Scientist: The target is a Roadblock/LAMTOR2 domain-containing protein from Fibrobacterota: MRDLLEKALNKGLGVSFTTEGGFAVIRITKGTEVVASCSLGSADFRTSVEDSLQSLLLDLERKGL

The starting antibody Fv, numbered sequentially along each chain, is: VH: QVQLKESGPGLVAPSQSLSITCTVSGFLLTLDGISWIRQPPGKGLEWLGVIYQFGDTDYNSAFLSRLSISKDNSKSQVFLKMNSLQTDDTAIYYCVRTRSPSQKVWGAGTTVTVSS VL: DVLMTQTPLSLPVSLGDQASISCRSSQSLLNIFGYDSLEWYLQKPGQSPQLLIYKASRRFSGVPDRFSGSGSGTDFTLKINRVEAEDLGLYYCFQNLYTPATFGGGTKLEIK

Folding the sequences together gives this model.
């Protein structure tokens, strides 16, 4: 987790976690713009948050962000 | 519970267009992407493309000229359209929630046969 | 595109045998987070593919420990220590580090 957040910060990206409509939501921001997101069920949060964050950051890497 | 269900025409004539609808539940299309994968009979899996949360897409270059993916977030539906069908486009077509490998969810698939 | 080459294409076994399936990618699958973006799937007859291994060597939840993945960079191996009847089917390696995402050609694990 720490290494993932450090890599995101070094690329000038923000990471936020919120609860929306019964889902945990991960958002990646560049400045004020949301550039990626995913939603997790509450059971998925404990087991999948790191893998989900890695996947979102890889998606952005493929797009050159 | 996350579910994806493909609905397609079954049988399509050559040179016509394919339209498949993926209806999703248990998650929001505004927050998660959907990819399309097909499997011709007796052959391997083939990635077609993806639509991301914000409506942007990536396509397999082999299909770029005749494939489009779109969605209607309010209806929880993703659409695959493929033009200029030929018999080798016969396959099972899957929609898949695009996410980390451990959180991927596959639809059951819909069979499309391209035949005269 | 990243070419994913699986060998063998067909792997006849007896139950209880060890099985080994190779996957080679045309480009390194090592990503910026220091792990390989390689997955292994099993497709049983009449079913959608199911995840077995991700990050080259990490077993998905509920997958028996007789399945193991190894390798790095461009060369990867899936091993099944003692093949059971429920293991029969089509095995695919898969990458989504580069667009387009690509599958290997598949390996059919079948009874001799």

Colleague: All structures and binding effects here are computed estimates awaiting experimental confirmation.

Scientist: The first candidate has isoleucine in place of VH Gly26, which grazes target Phe23, and lysine in place of VH Gln53, which hydrogen-bonds to target Ser37's backbone. Is it a weaker binder?

Colleague: Yes, weaker by prediction. Ile26 makes no steady contact. Lys53 still bonds to Ser37 but sits near target Arg27, suggesting charge repulsion.

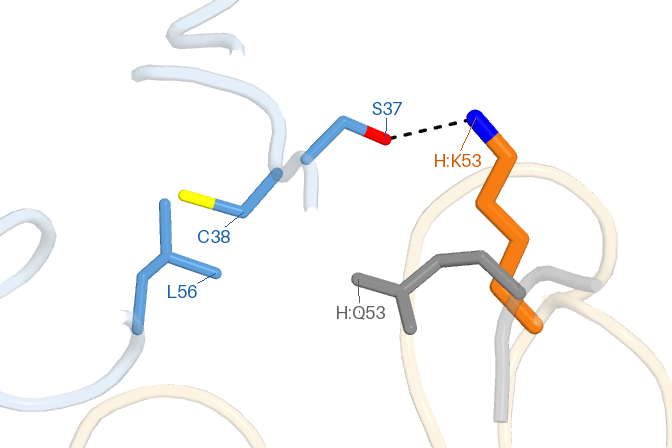
Lysine replacing VH Gln53 near target Ser37 and Cys38, with old side chain gray, new orange and target blue. Dashes in these pictures mark polar contacts in a single prediction; a bond that most other predictions lack is treated as absent in the text.

Scientist: Take valine in place of VH Leu31, which packs against target strand residues Val25 and Ser39, and tryptophan in place of VL Ser37, which brushes target Leu58. Does that favour binding?

Colleague: It favours predicted binding and becomes the parent. Val31 packs against Val25 and Cys38, while Trp37 covers the target helix at Gln54, Ser55 and Leu58. That added burial may help, though neither swap is isolated.

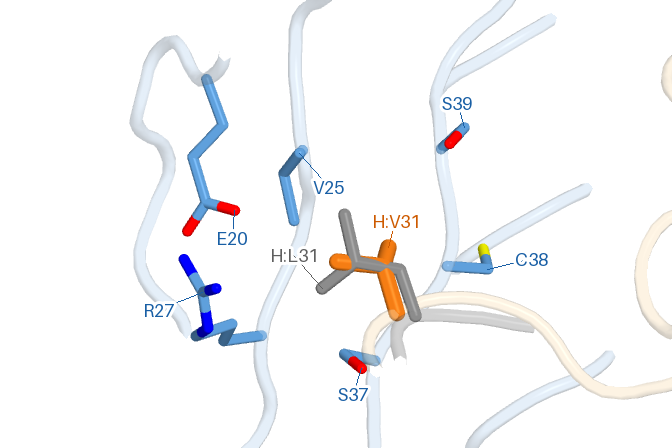
Valine replacing VH Leu31 near target Val25 and Cys38.

Scientist: In CDR-H3, is asparagine in place of VH Arg97, with tyrosine in place of VH Gln103, an improvement? The arginine skims target Ser39; the glutamine hydrogen-bonds to target Gly41 and Ser48.

Colleague: No, modelled binding is neither better nor worse. Asn97 lacks steady contact, and Tyr103 rests on Gly41, perhaps offsetting the lost bonds.

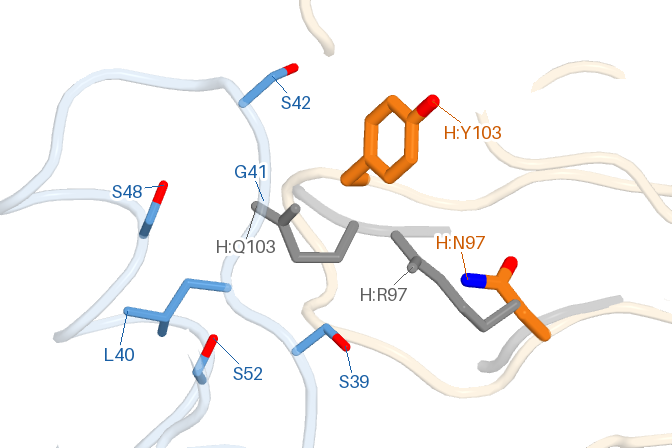
Tyrosine replacing VH Gln103 and asparagine replacing VH Arg97 near target Ser39 and Gly41.

Scientist: Consider asparagine in place of VH Gln53, glutamate in place of VL Phe33 and alanine in place of VL Trp37. The glutamine touches target Ala36 and Ser37, and both rings cover target Leu58. Which way does affinity move?

Colleague: Downward, in the prediction. Asn53 retains a Ser37 bond. Glu33 pairs with target Lys7 but abandons Leu4 and Leu57, and Ala37 loses contact. A salt bridge probably cannot repay so much hydrophobic packing.

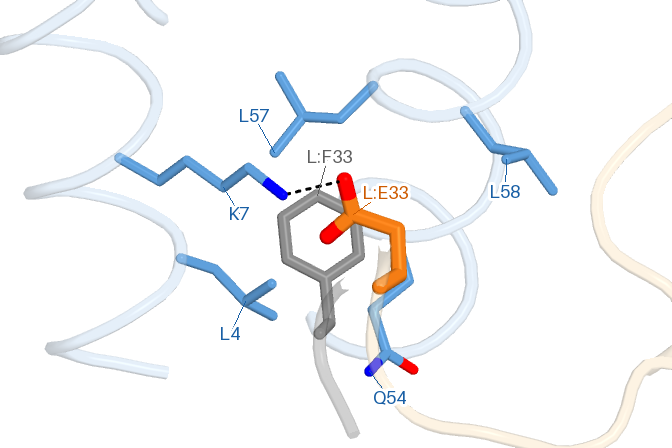
Glutamate replacing VL Phe33 near target Leu4, Lys7 and Leu58.

Scientist: VH Phe54 lies on target Val34 and Val35, and VL Arg58 pairs with target Asp51. With valine in place of Phe54 and asparagine in place of Arg58, is binding stronger or weaker?

Colleague: Neither; it is computed to be comparable. Val54 keeps Val35, and Asn58 loses the salt bridge, which seems dispensable.

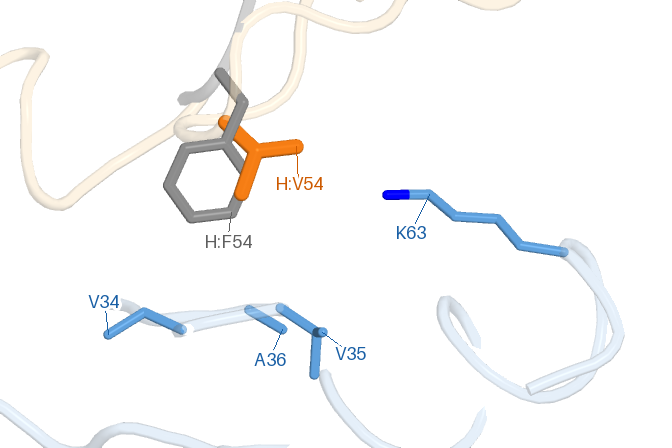
Valine replacing VH Phe54 near target Val34 and Val35.

Scientist: Does serine in place of VH Gln103, with tyrosine in place of VL Trp37, weaken binding? They contact the target's Gly41 loop and Leu58 helix, respectively.

Colleague: Not weaker, just equivalent in the model. Ser103 only skims the loop. Tyr37 packs against Leu58 and hydrogen-bonds to target Ser55, so another aromatic apparently serves.

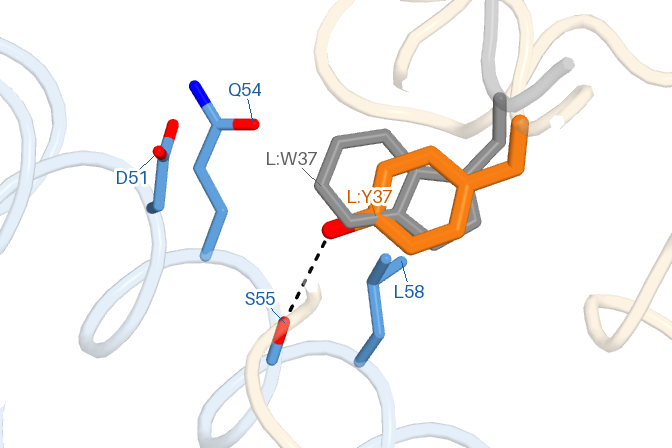
Tyrosine replacing VL Trp37 near target Ser55 and Leu58.

Scientist: Does aspartate in place of VH Tyr52, with glutamate in place of VL Leu97, favour or disfavour binding? The tyrosine leans on target Lys63, the leucine on target Leu58.

Colleague: The prediction says neither. Asp52 takes over VH Asp56's salt bridge to Lys63, and Glu97 pairs with target Arg62. Charge pairing plausibly balances lost packing.

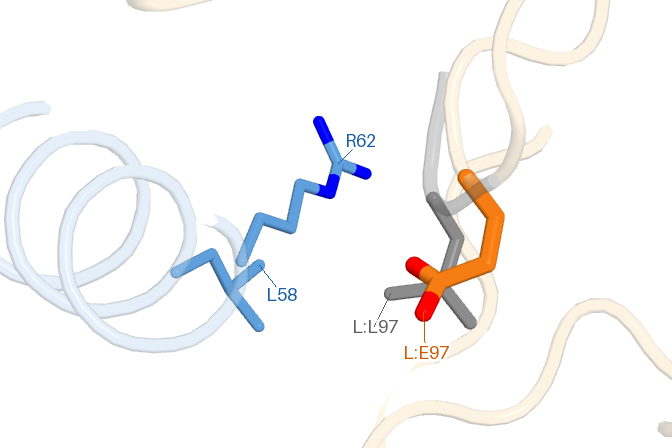
Glutamate replacing VL Leu97 near target Leu58 and Arg62.

Scientist: Is isoleucine in place of both VH Asp56 and VL Leu97 an improvement? Those are the partners of target Lys63 and Leu58.

Colleague: No, a large predicted regression. Ile56 makes no steady contact, and Ile97 keeps only its backbone bond to target Arg62. This time no new salt bridge compensates, which may explain it.

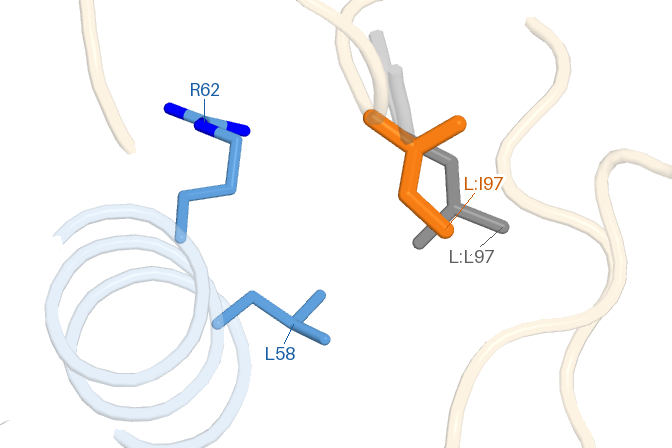
Isoleucine replacing VL Leu97 near target Leu58 and Arg62.

Scientist: Where does affinity go with asparagine in place of VH Gly26, beside target Phe23, and tyrosine in place of VH Phe54, on target Val34 and Val35?

Colleague: Computed affinity goes down. Asn26 still only grazes Phe23, and Tyr54 shifts to Val35 and Ala36. Contacts explain little, but both candidates replacing Gly26 suffer, so its flexibility may matter.

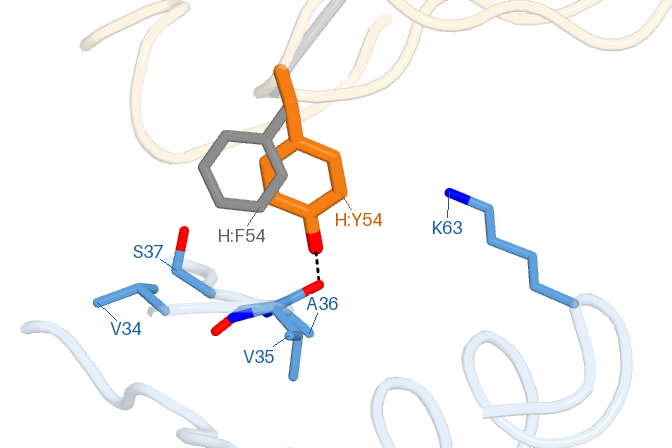
Tyrosine replacing VH Phe54 near target Val34, Val35 and Ala36.

Scientist: In CDR-L3, VL Asn96 bonds through its backbone to target Arg62, which VL Thr99 brushes. With serine in place of Asn96 and leucine in place of Thr99, stronger or weaker?

Colleague: Stronger, as modelled, making this the parent. Ser96 preserves the bond and Leu99 packs against Arg62, plausibly along its aliphatic stem. VH Gln103 also gains target Leu40 and Ser52, so the credit is uncertain.

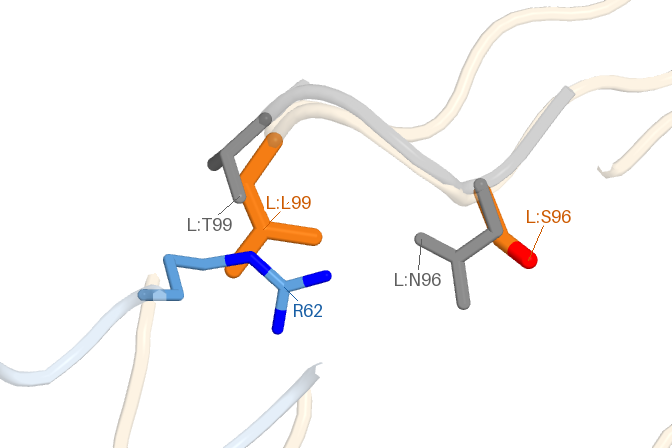
Serine replacing VL Asn96 and leucine replacing VL Thr99 near target Arg62.

Scientist: Take tyrosine in place of VH Asp58, which skims target Lys63, and tryptophan in place of VL Phe33, which touches target Leu4, Lys7, Gln54, Leu57 and Leu58. Is that weaker?

Colleague: Yes, far weaker by prediction. Tyr58 finds no steady partner, and Trp33 loses Gln54 and Leu58. The larger ring may fit poorly, or removing an acid near Lys63 may hurt.

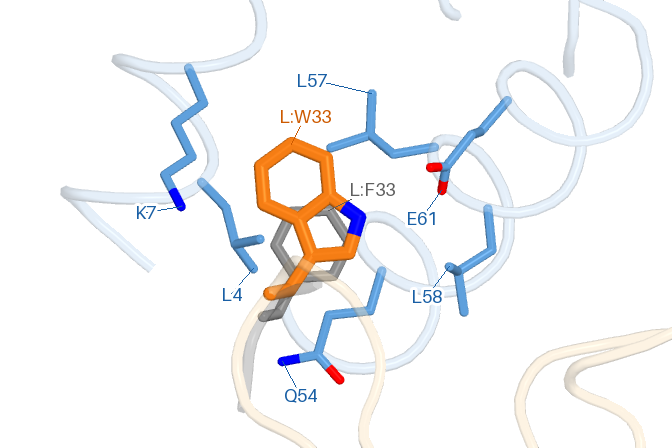
Tryptophan replacing VL Phe33 near target Leu4, Leu57 and Leu58.

Scientist: What about tryptophan in place of VH Tyr52, leucine in place of VH Gln103 and tyrosine in place of VL Phe33? They contact the target's Lys63, Gly41 loop and leucine patch, respectively.

Colleague: That strongly disfavours modelled binding. Trp52 merely brushes Lys63, Leu103 loses contact, and Tyr33 keeps the leucines. VH Val31 and Asp32 also lose strand contacts, so I suspect the VH swaps.

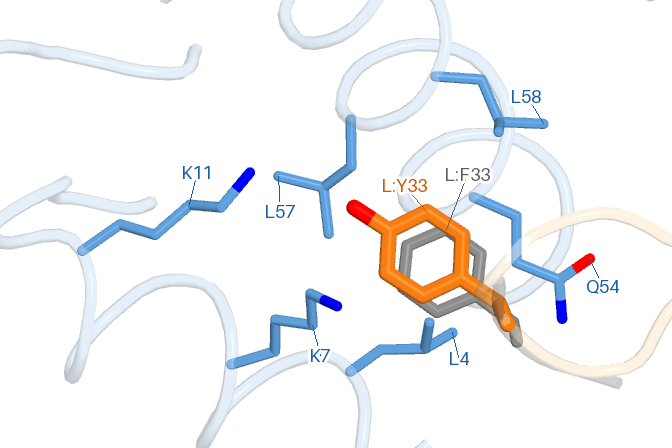
Tyrosine replacing VL Phe33 near target Leu4, Lys7 and Leu57.

Scientist: VH Asp32 packs on target Cys38 and hydrogen-bonds to Ser39; VH Ser100 touches target Ser52. Does glutamine in place of Asp32, with arginine in place of Ser100, improve binding?

Colleague: No, predicted binding drops sharply. Gln32 keeps only a bond to Ser39's backbone. Arg100 reaches target Cys38, Leu40 and Ser48, but VH Gln103 loses its loop contacts, suggesting crowding.

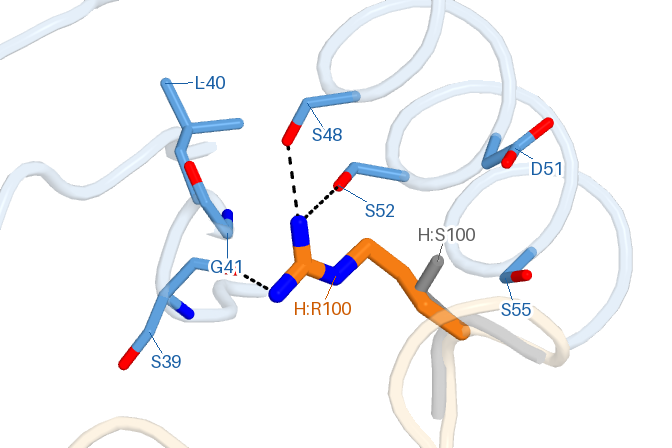
Arginine replacing VH Ser100 near target Leu40, Ser48 and Ser52.

Scientist: How does affinity move with proline in place of VH Ser100, beside target Ser52, and tyrosine in place of VL Phe33, on the target's leucines?

Colleague: It is expected to stay put. Compact Pro100 touches target Asp51 and Ser52, and Tyr33 again keeps the leucines. Its tolerance here supports blaming those earlier VH swaps.

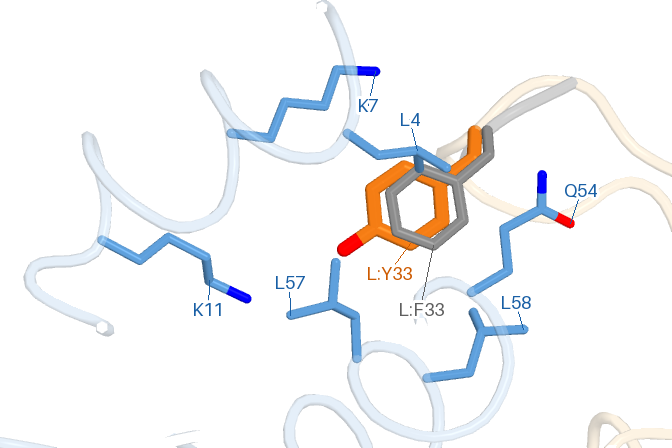
Tyrosine replacing VL Phe33 near target Leu4, Leu57 and Leu58.

Scientist: VH Arg99 packs on target Cys38 and Leu56 and pairs with Asp59; VL Tyr35 touches target Gln54. With glycine in place of Arg99 and phenylalanine in place of Tyr35, stronger or weaker?

Colleague: Comparable, by prediction. Gly99 retains a backbone bond to target Ser55, and Phe35 keeps Gln54. The arginine side chain apparently contributes less than its contacts suggest.

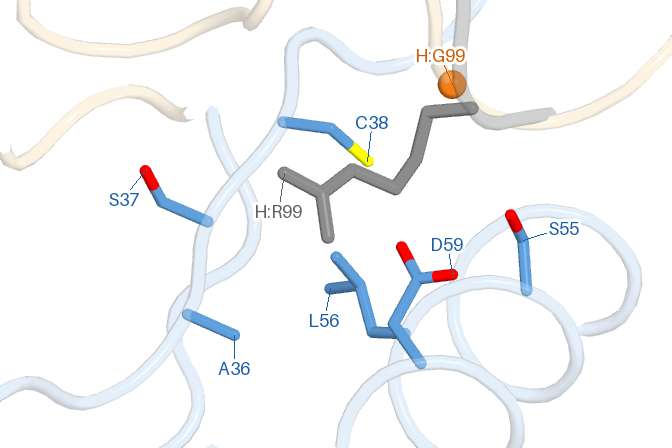
Glycine replacing VH Arg99 near target Ser55, Leu56 and Asp59.

Scientist: Within VH, take valine in place of Ile34, glutamate in place of Gln53 and aspartate in place of Gln103. The isoleucine has no steady contact; the glutamines bond to target Ser37 and Gly41, respectively. Weaker?

Colleague: Stronger, in fact, as computed, and all three carry forward. Val34 still lacks contact. Glu53 packs on target Ala36 and bonds to Ser37's backbone, while Asp103 bonds to the target's Gly41 and Ser42 backbone. Carboxylates suit backbone NH groups, and target Arg27 may welcome Glu53, though no swap is isolated.

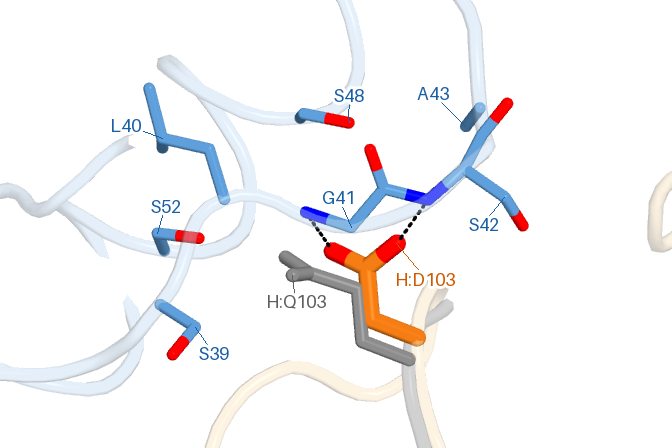
Aspartate replacing VH Gln103 near target Gly41 and Ser42.

Scientist: Which design is best overall?

Colleague: That last candidate, predicted to bind far better than the start, with a confidently modelled interface. It carries VH Val31, Val34, Glu53 and Asp103, and VL Trp37, Ser96 and Leu99: VH: QVQLKESGPGLVAPSQSLSITCTVSGFLLTVDGVSWIRQPPGKGLEWLGVIYEFGDTDYNSAFLSRLSISKDNSKSQVFLKMNSLQTDDTAIYYCVRTRSPSDKVWGAGTTVTVSS VL: DVLMTQTPLSLPVSLGDQASISCRSSQSLLNIFGYDWLEWYLQKPGQSPQLLIYKASRRFSGVPDRFSGSGSGTDFTLKINRVEAEDLGLYYCFQSLYLPATFGGGTKLEIK

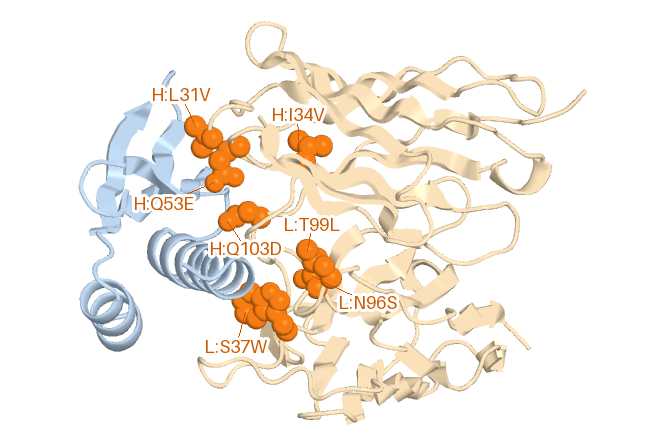
The final complex, target pale blue and binder pale orange, with changed side chains as orange spheres.

Scientist: What does this target want from a binder?

Colleague: The predictions favour aromatic cover over its helices: phenylalanine or tyrosine at VL 33, tryptophan or tyrosine at VL 37. Along its strands and adjoining loop, they favour valine at VH 31 and acids at VH 32, 53 and 103. Target Lys63 appears to want an acidic partner, such as VH Asp56, and Arg62 suits backbone bonds and VL Leu99.

With the caveat that every swap came in company, they discourage lysine at VH 53, arginine at VH 100, tryptophan at VH 52 or VL 33, replacing VH Gly26, and stripping the aromatic cover.